How do you get a small protein to grip a surface that is part charge, part grease and part bare backbone? This site on peptide deformylase from Actinomycetota poses that problem, with acidic side chains lying close to glycine-rich loops and hydrophobic patches. Each competes with water in its own way, and one binder has to suit them all.

Here is the target: MARLPIRIFGDPVLRSRAAEVTDFDAALARLAEDMLETMRAAEGAGLAANQVGVLKRLFTWEESDEHGALVNPEVVETSEETQDGDEGCLSFPGLFYPTERPFRARVRGRDVHGDEMEYTVEELRARIFLHELDHLNGILFIDHLARHDRKEAMRRIREGELEQPRRPAADDEPPAA

And here is our starting point, a 69-residue minibinder: VTVTLTRRDGREVEVEVPAELAADIDERTRRRGRRRDRAELEALARRLRRHSRSLASRFAYDYGLPVAI

Predicted starting complex, target first:
């Protein structure tokens, strides 16, 4: 399995719409495995294929000792109830802002073998799923920020204040502060 | 060892952690000061990651630490 480079904001791939997957072949399964490794090495809770420069409708996730890959995901419904909390993104290293999201979402899609999947997710997992789904549509978490926070985020990006992406860590390497 | 974490919505979950971390988890989740608590909570989250990446993310989320998504 390989660790893939994570694309950083400014890369046009992050604003591109990912294409529907039609071939559920070995290459798709390998991409999902590489994305899971990449996500874990970067200490992320999710990763969209756009973030590794691949425009396929696929994301990976890990939460509460569960993990998966969802292909051709689609939001079936979201709750009217919302949640607040800091949200960050591996493509904006070091940026975290309060981001409002639905509390619950129902999401449909397929696994890498083409079998149908459906999730009802809440709290953190809802935030993860909706964040990654946005990526597949070229939507970034900064698009959801309150006006003041969005202006600050864009200023920090313009002034080169994004942190350098960390090298993928070995499992036994403690993160630097 | 089993410790209790409180989700952001107030629900409690019990999780298994290595015994050497159980007391630190109780201490840091019950500390009064927030300034040093953030750095200490971040260090604890890093130790938890070696045990379970998803537990570390859940812990970070529940205690207001940054979670990269």
């Amino acid at each position: 399995m390989a660790r893939l480079p994570i694309r950083i904001f400014g890369d046009p791939v992050l604003r591109s719409r990912a294409a529907e997957v039609t071939d559920f072949d070995a290459a798709l399964a390998r991409l999902a495995e590489d994305m899971l490794e990449t996500m874990r090495a970067a200490e992320g809770a999710g990763l969209a294929a756009n973030q590794v420069g691949v425009l396929k409708r696929l994301f990976t996730w890990e939460e509460s000792d569960e993990h998966g890959a969802l292909v051709n995901p689609e939001v079936v419904e979201t709750s009217e109830e919302t949640q607040d909390g800091d949200e960050g993104c591996l493509s904006f290293p070091g940026l975290f802002y309060p981001t409002e999201r639905p509390f619950r979402a129902r999401v449909r899609g397929r696994d890498v073998h083409g079998d149908e999947m459906e999730y009802t997710v809440e709290e953190l997992r809802a935030r993860i799923f909706l964040h990654e789904l946005d990526h597949l549509n070229g939507i970034l978490f900064i698009d959801h920020l309150a006006r003041h926070d969005r202006k600050e985020a864009m200023r920090r990006i313009r002034e080169g204040e994004l942190e350098q992406p960390r090298r993928p860590a070995a499992d036994d390497e403690p993160p630097a502060a | 060892v089993t410790v209790t974490l409180t989700r952001r919505d107030g629900r409690e979950v019990e999780v298994e952690v290595p015994a050497e971390l159980a007391a630190d988890i109780d201490e840091r989740t019950r500390r009064r000061g927030r300034r040093r608590d953030r750095a200490e909570l971040e260090a604890l989250a890093r130790r938890l990651r070696r045990h379970s990446r998803s537990l570390a993310s859940r812990f970070a989320y529940d205690y207001g630490l940054p979670v990269a998504i």

Every structure and outcome you will see comes from a computational prediction, and none has been tested at the bench. Each trial edits the working design, meaning the best so far, and is compared with it.

We begin at the binder's C-terminus. With Ile69 to Met in place, the binder is predicted to far outperform the starting design. Isoleucine already hydrogen bonds, backbone to backbone, with the target's Gly88 and Leu90, and rests against Ile128 and His131. Methionine keeps all that, extends the packing to Glu87 and Arg127, and adds a hydrogen bond from its backbone to His131. A longer, unbranched side chain seems to fill this pocket better. Met69 joins the working design.

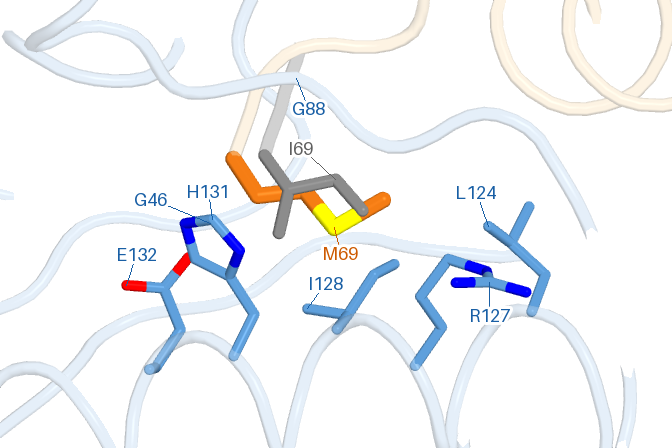
Ile69 to Met beside the target's Gly88, Arg127, Ile128 and His131, with the old side chain in gray, the new one in orange and target residues in blue. Here and below, any dashes link polar atoms that lie close in one sampled model; a bond that most other predictions lack is treated as absent in the text.

As a variant of the working design, Met69 to Ala is a weaker predicted binder. The backbone hydrogen bonds survive, but a methyl group reaches only His131, leaving Glu87, Arg127 and Ile128 behind. The binder's Arg7 also loses a salt bridge to the target's Glu123. Backbone bonding alone apparently cannot make up for an underfilled pocket, so we keep methionine.

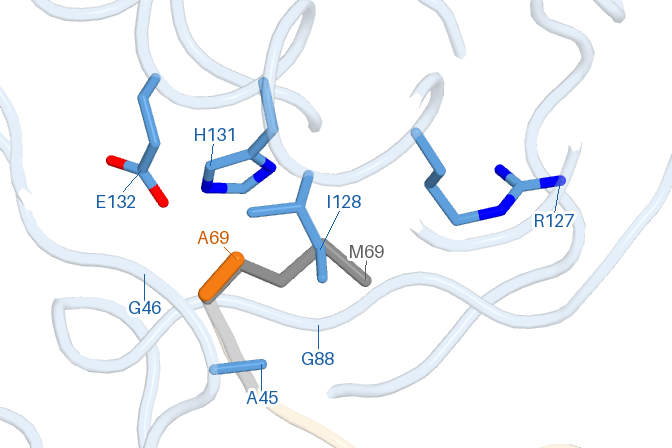
Met69 to Ala, with the target's Gly88, Arg127, Ile128 and His131.

Now one residue back, Ala68 to Met: predicted binding holds steady. Both residues pair their backbone with the target's Ala45 and touch Leu90. Methionine also leans on Gly88 and Cys89, but the extra contact brings no clear benefit, and alanine stays.

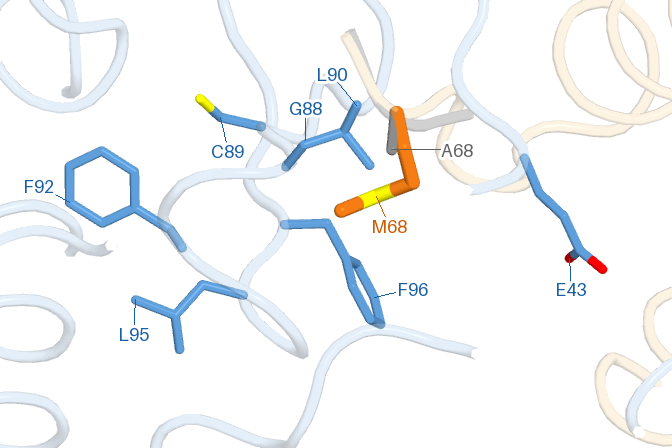
Ala68 to Met, near the target's Gly88, Cys89 and Leu90.

For Ser54 to Leu, in the binder's third helix, the computed affinity is far lower. Serine nestles against the target's Glu63, Ser64 and Asp65 and hydrogen bonds to the backbone of Asp65. Leucine touches Glu62, Ser64 and Asp65, but has no hydroxyl to make that bond. Other links go too: the binder's Ser52 with Asp65, Arg7 with Glu123, and Tyr61's packing against Arg127. A bulky hydrocarbon probably sits badly on this polar stretch and unsettles the wider interface.

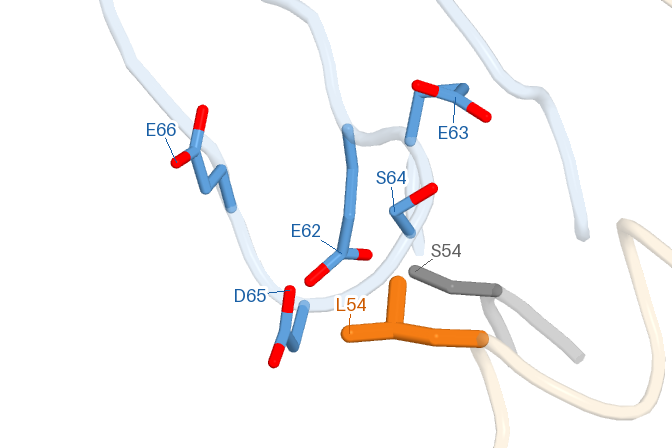
Ser54 to Leu, alongside the target's Glu62, Glu63, Ser64 and Asp65.

With Arg49 to Tyr in the second helix, the binder is expected to underperform the working design. Arginine lies against the target's Glu43 and forms a salt bridge with it. Tyrosine still touches Glu43 and finds a hydrogen bond to the backbone of the target's Arg40, but that neutral bond seems a poor exchange for the charge pair. We keep arginine.

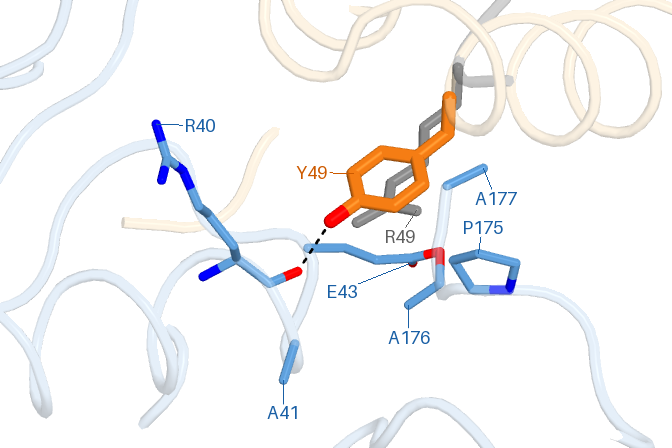
Arg49 to Tyr, with the target's Arg40 and Glu43.

Back in the tail, Ala68 to Gly gives an equally effective binder in the prediction. The contact with the target's Leu90 disappears, while the backbone bond to Ala45 remains. Elsewhere, the binder's Ser54 trades packing on Asp65 for a hydrogen bond, and the backbone of Met69 bonds to the target's Gln51. Since glycine, alanine and methionine fare alike, position 68 appears to contribute mainly its backbone. Alanine stays.

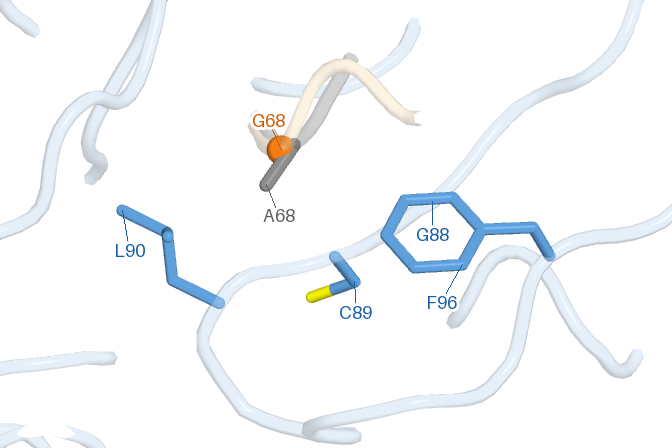
Ala68 to Gly, near the target's Leu90 and Phe96.

Next, Asp62 to Lys in the third helix: predicted binding deteriorates sharply. The binder's aspartate sits close to the target's Glu123, negative beside negative, so you might expect a positive charge to help. Yet the variant cannot be placed on the target with any confidence, and the contacts do not tell us why. Perhaps aspartate supports the binder's own structure. It remains in the working design.

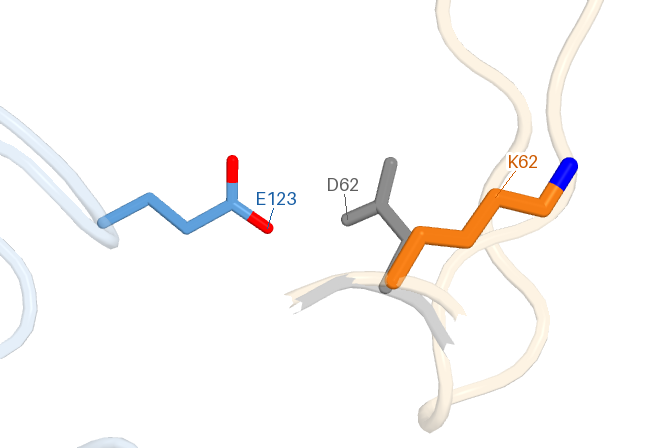
Asp62 to Lys, beside the target's Glu123.

For Arg58 to Lys, on the same helix, the modelled affinity is far lower. Arginine forms salt bridges with the target's Glu63 and Glu123 and lies against Leu124. Lysine retains only the bridge to Glu123, and a new contact between the binder's Ala68 and the target's Phe96 does not compensate. The charge is unchanged, so the likely issue is shape: arginine's broad guanidinium group can span acids that lysine's compact ammonium cannot.

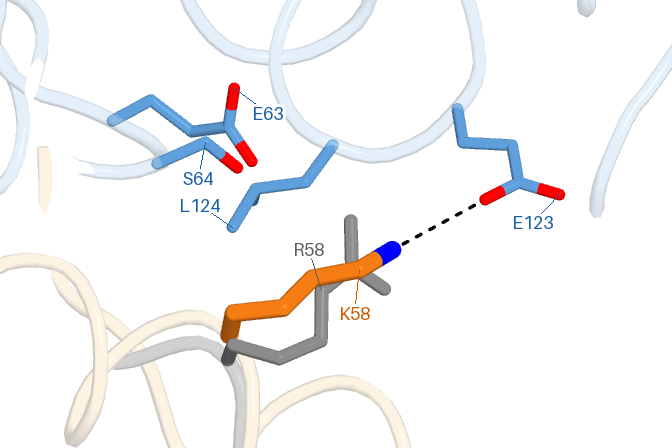
Arg58 to Lys, with the target's Glu63, Glu123 and Leu124.

With Val67 to Arg in the tail, the binder is predicted to fall far short of the working design. Valine pairs its backbone with the target's Gly88, whereas the arginine variant has no reliable bound arrangement to inspect. A long, charged side chain may be incompatible with the way the tail lies here, though that is only an inference. Valine stays.

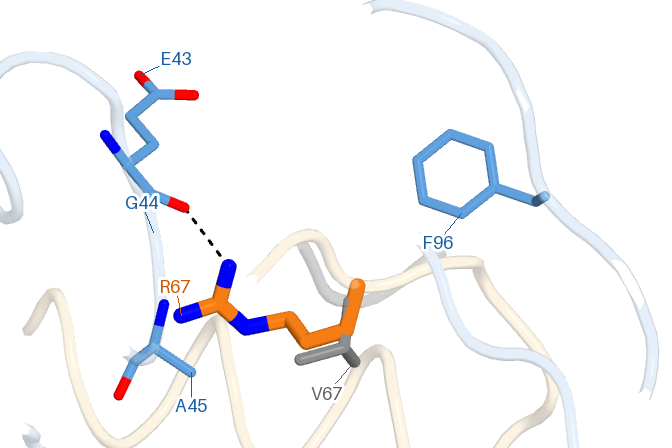
Val67 to Arg, near the target's Glu43, Gly44, Ala45 and Phe96.

One position earlier, Pro66 to Tyr makes a stronger predicted binder. Proline touches only the target's Phe96. Tyrosine spreads across Gly88, Pro93, Gly94, Leu95 and Phe96 and hydrogen bonds to the backbone of Cys89, a plausible fit for a large ring with a polar tip. The binder also shifts on the target. Its Arg8 meets Gly85, and Met69 gains Leu124 and a backbone bond to Gly46 while giving up its hydrogen bonds to Leu90 and His131. The gain may reflect both the ring and this reseating. We carry Tyr66 forward alongside Met69.

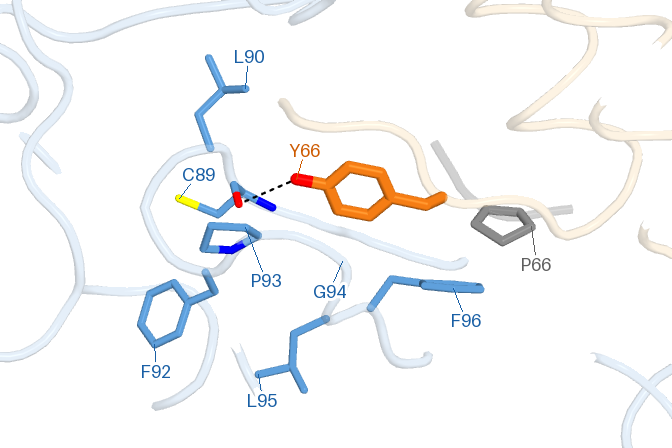
Pro66 to Tyr, with the target's Cys89, Pro93, Gly94, Leu95 and Phe96.

Then Tyr66 to His: computed binding deteriorates versus the new working design. The smaller, more polar ring keeps only the target's Phe96 and loses the bond to Cys89. The binder moves again, with Met69 returning to its earlier hydrogen bonds and leaving Gly46 and Leu124, while Val67 lets go of Gly88. Being aromatic is apparently not enough, and tyrosine stays.

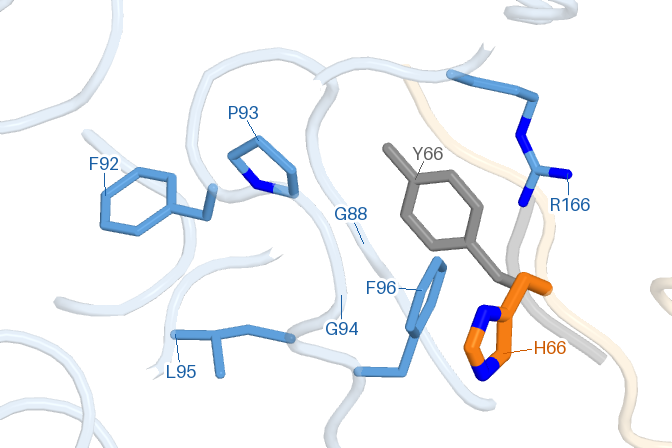
Tyr66 to His, beside the target's Pro93, Gly94, Leu95 and Phe96.

For Arg53 to Pro, at the start of the third helix, the predicted affinity is similar. Arginine makes a salt bridge with the target's Glu62, but also presses against the like-charged Arg40. Proline gives up both and merely grazes Glu62. The lost attraction and the relieved repulsion may cancel, and proline is often tolerated where a helix begins. With no clear gain, we keep arginine.

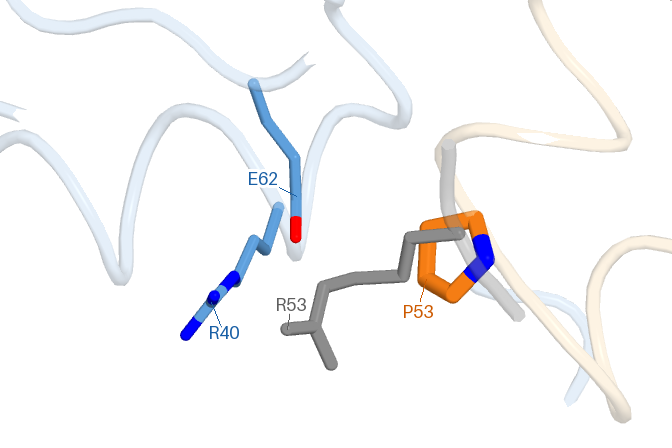
Arg53 to Pro, with the target's Arg40 and Glu62.

With Arg7 to Glu in the first strand, the binder is expected to do far worse than the working design. At this stage arginine only brushes the target's Glu123, yet the glutamate variant yields no dependable complex. Repulsion is a plausible cause, since we have put an acid near Glu123, which already has the binder's Asp62 close by. Arginine stays.

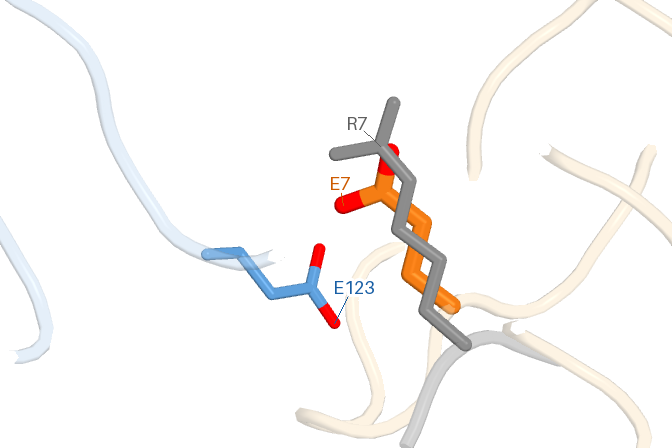
Arg7 to Glu, near the target's Glu123.

Returning to the third helix, Tyr61 to Leu is predicted to be a much weaker binder. Tyrosine fits against the target's Gly85, Leu124 and Arg127 and hydrogen bonds to that arginine. With leucine, the binder's placement becomes uncertain. It lacks both the flat ring and the hydroxyl, and this trial cannot tell us which matters more. We keep tyrosine.

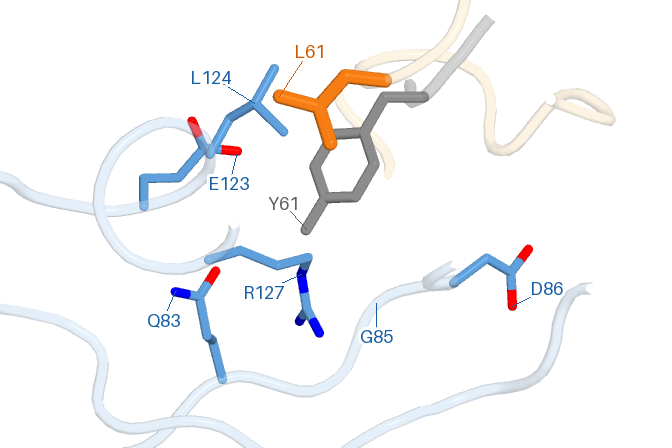
Tyr61 to Leu, with the variant overlaid on the earlier design's bound position, near the target's Gly85, Leu124 and Arg127.

At the C-terminus again, Met69 to Asn: modelled binding drops steeply. Asparagine still touches the target's Ile128 and His131. Its backbone bonds to Gln51, Gly88 and Leu90, and its side chain to the backbone of Gly88. But the packing on Glu87, Leu124 and Arg127 goes, as does the bond to Gly46. The binder's Tyr66 also slips off Gly94 and Leu95, and Val67 loses Gly88. New hydrogen bonds seem unable to replace a long nonpolar side chain in this pocket, so methionine stays.

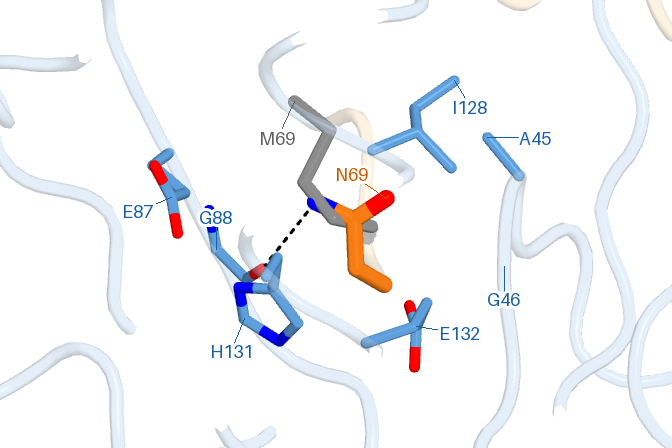
Met69 to Asn, with the target's Gly46, Glu87, Gly88, Ile128 and His131.

For Asp37 to Asn, in a binder loop, the expected affinity is similar. Neither residue makes lasting contact with the target, which fits the indifference to losing this charge. Aspartate stays.

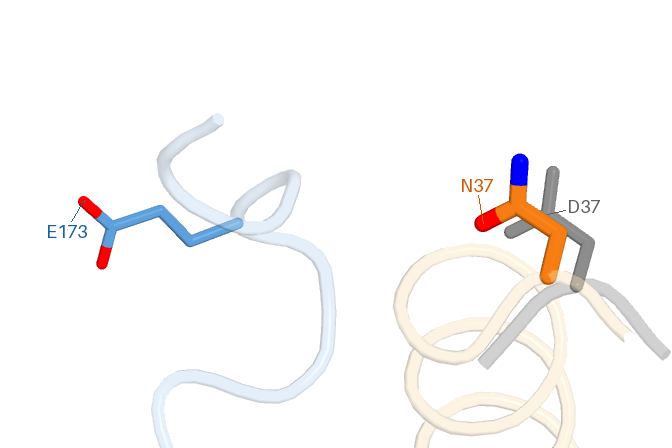
Asp37 to Asn, shown with the target's Glu173.

With Arg50 to Ala in the second helix, the binder is predicted to outperform the working design. Neither side chain holds a consistent contact with the target, so the interface does not explain the gain. Alanine favors helices, and removing a charge from this arginine-rich stretch might steady the binder, but that is conjecture. We keep Ala50.

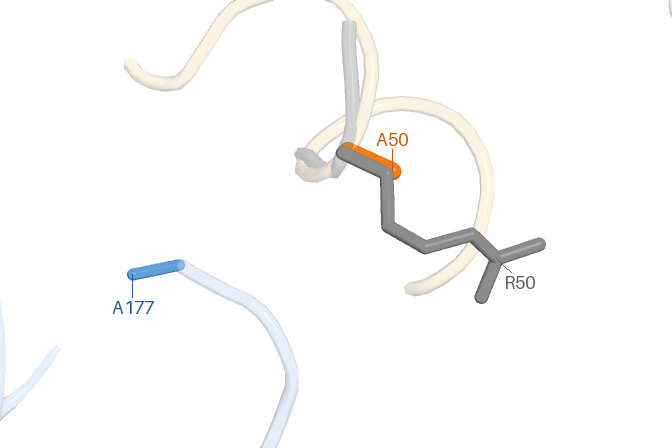
Arg50 to Ala, shown with the target's Ala177.

That leaves the overall best design, which carries Ile69 to Met, Pro66 to Tyr and Arg50 to Ala. It is predicted to bind far better than the start, with a confidently modelled interface.

Here is its sequence: VTVTLTRRDGREVEVEVPAELAADIDERTRRRGRRRDRAELEALARRLRAHSRSLASRFAYDYGLYVAM

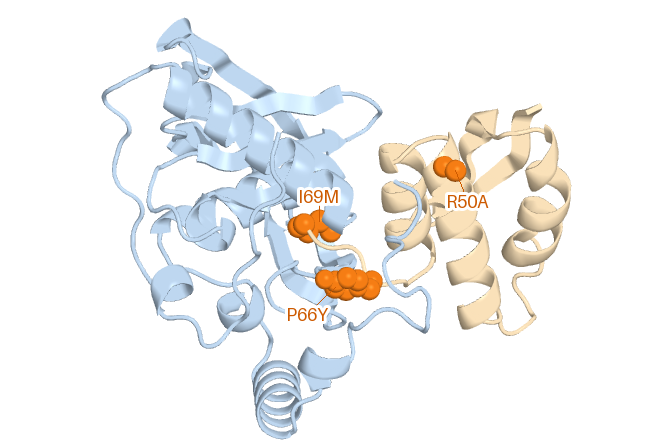
The whole final complex, with the target in pale blue, the binder in pale orange and the side chains that differ from the start as orange spheres.

So what does this target want? The predictions favor a tail that pairs its backbone with the target's Ala45, Gly46 and Gly88 and ends in a long, flexible, nonpolar side chain, Met69, against Leu124, Arg127, Ile128 and His131. They favor tyrosine at binder position 66, covering the loop from Pro93 to Phe96, and at 61, against Leu124 and Arg127. On the acidic surface, they favor Arg58 spanning the target's Glu63 and Glu123, Arg49 pairing with Glu43, and a small, polar Ser54 beside Asp65. Binder positions 37, 53 and 68 tolerate the changes tried, and alanine is preferred to arginine at 50.

They argue against a short or polar residue at 69, histidine at 66, leucine at 54 or 61, arginine at 67 and an acid at 7. And they warn against reasoning from charge alone: lysine keeps the charge at 58 and looks complementary at 62, yet in both places it is predicted to bind far worse.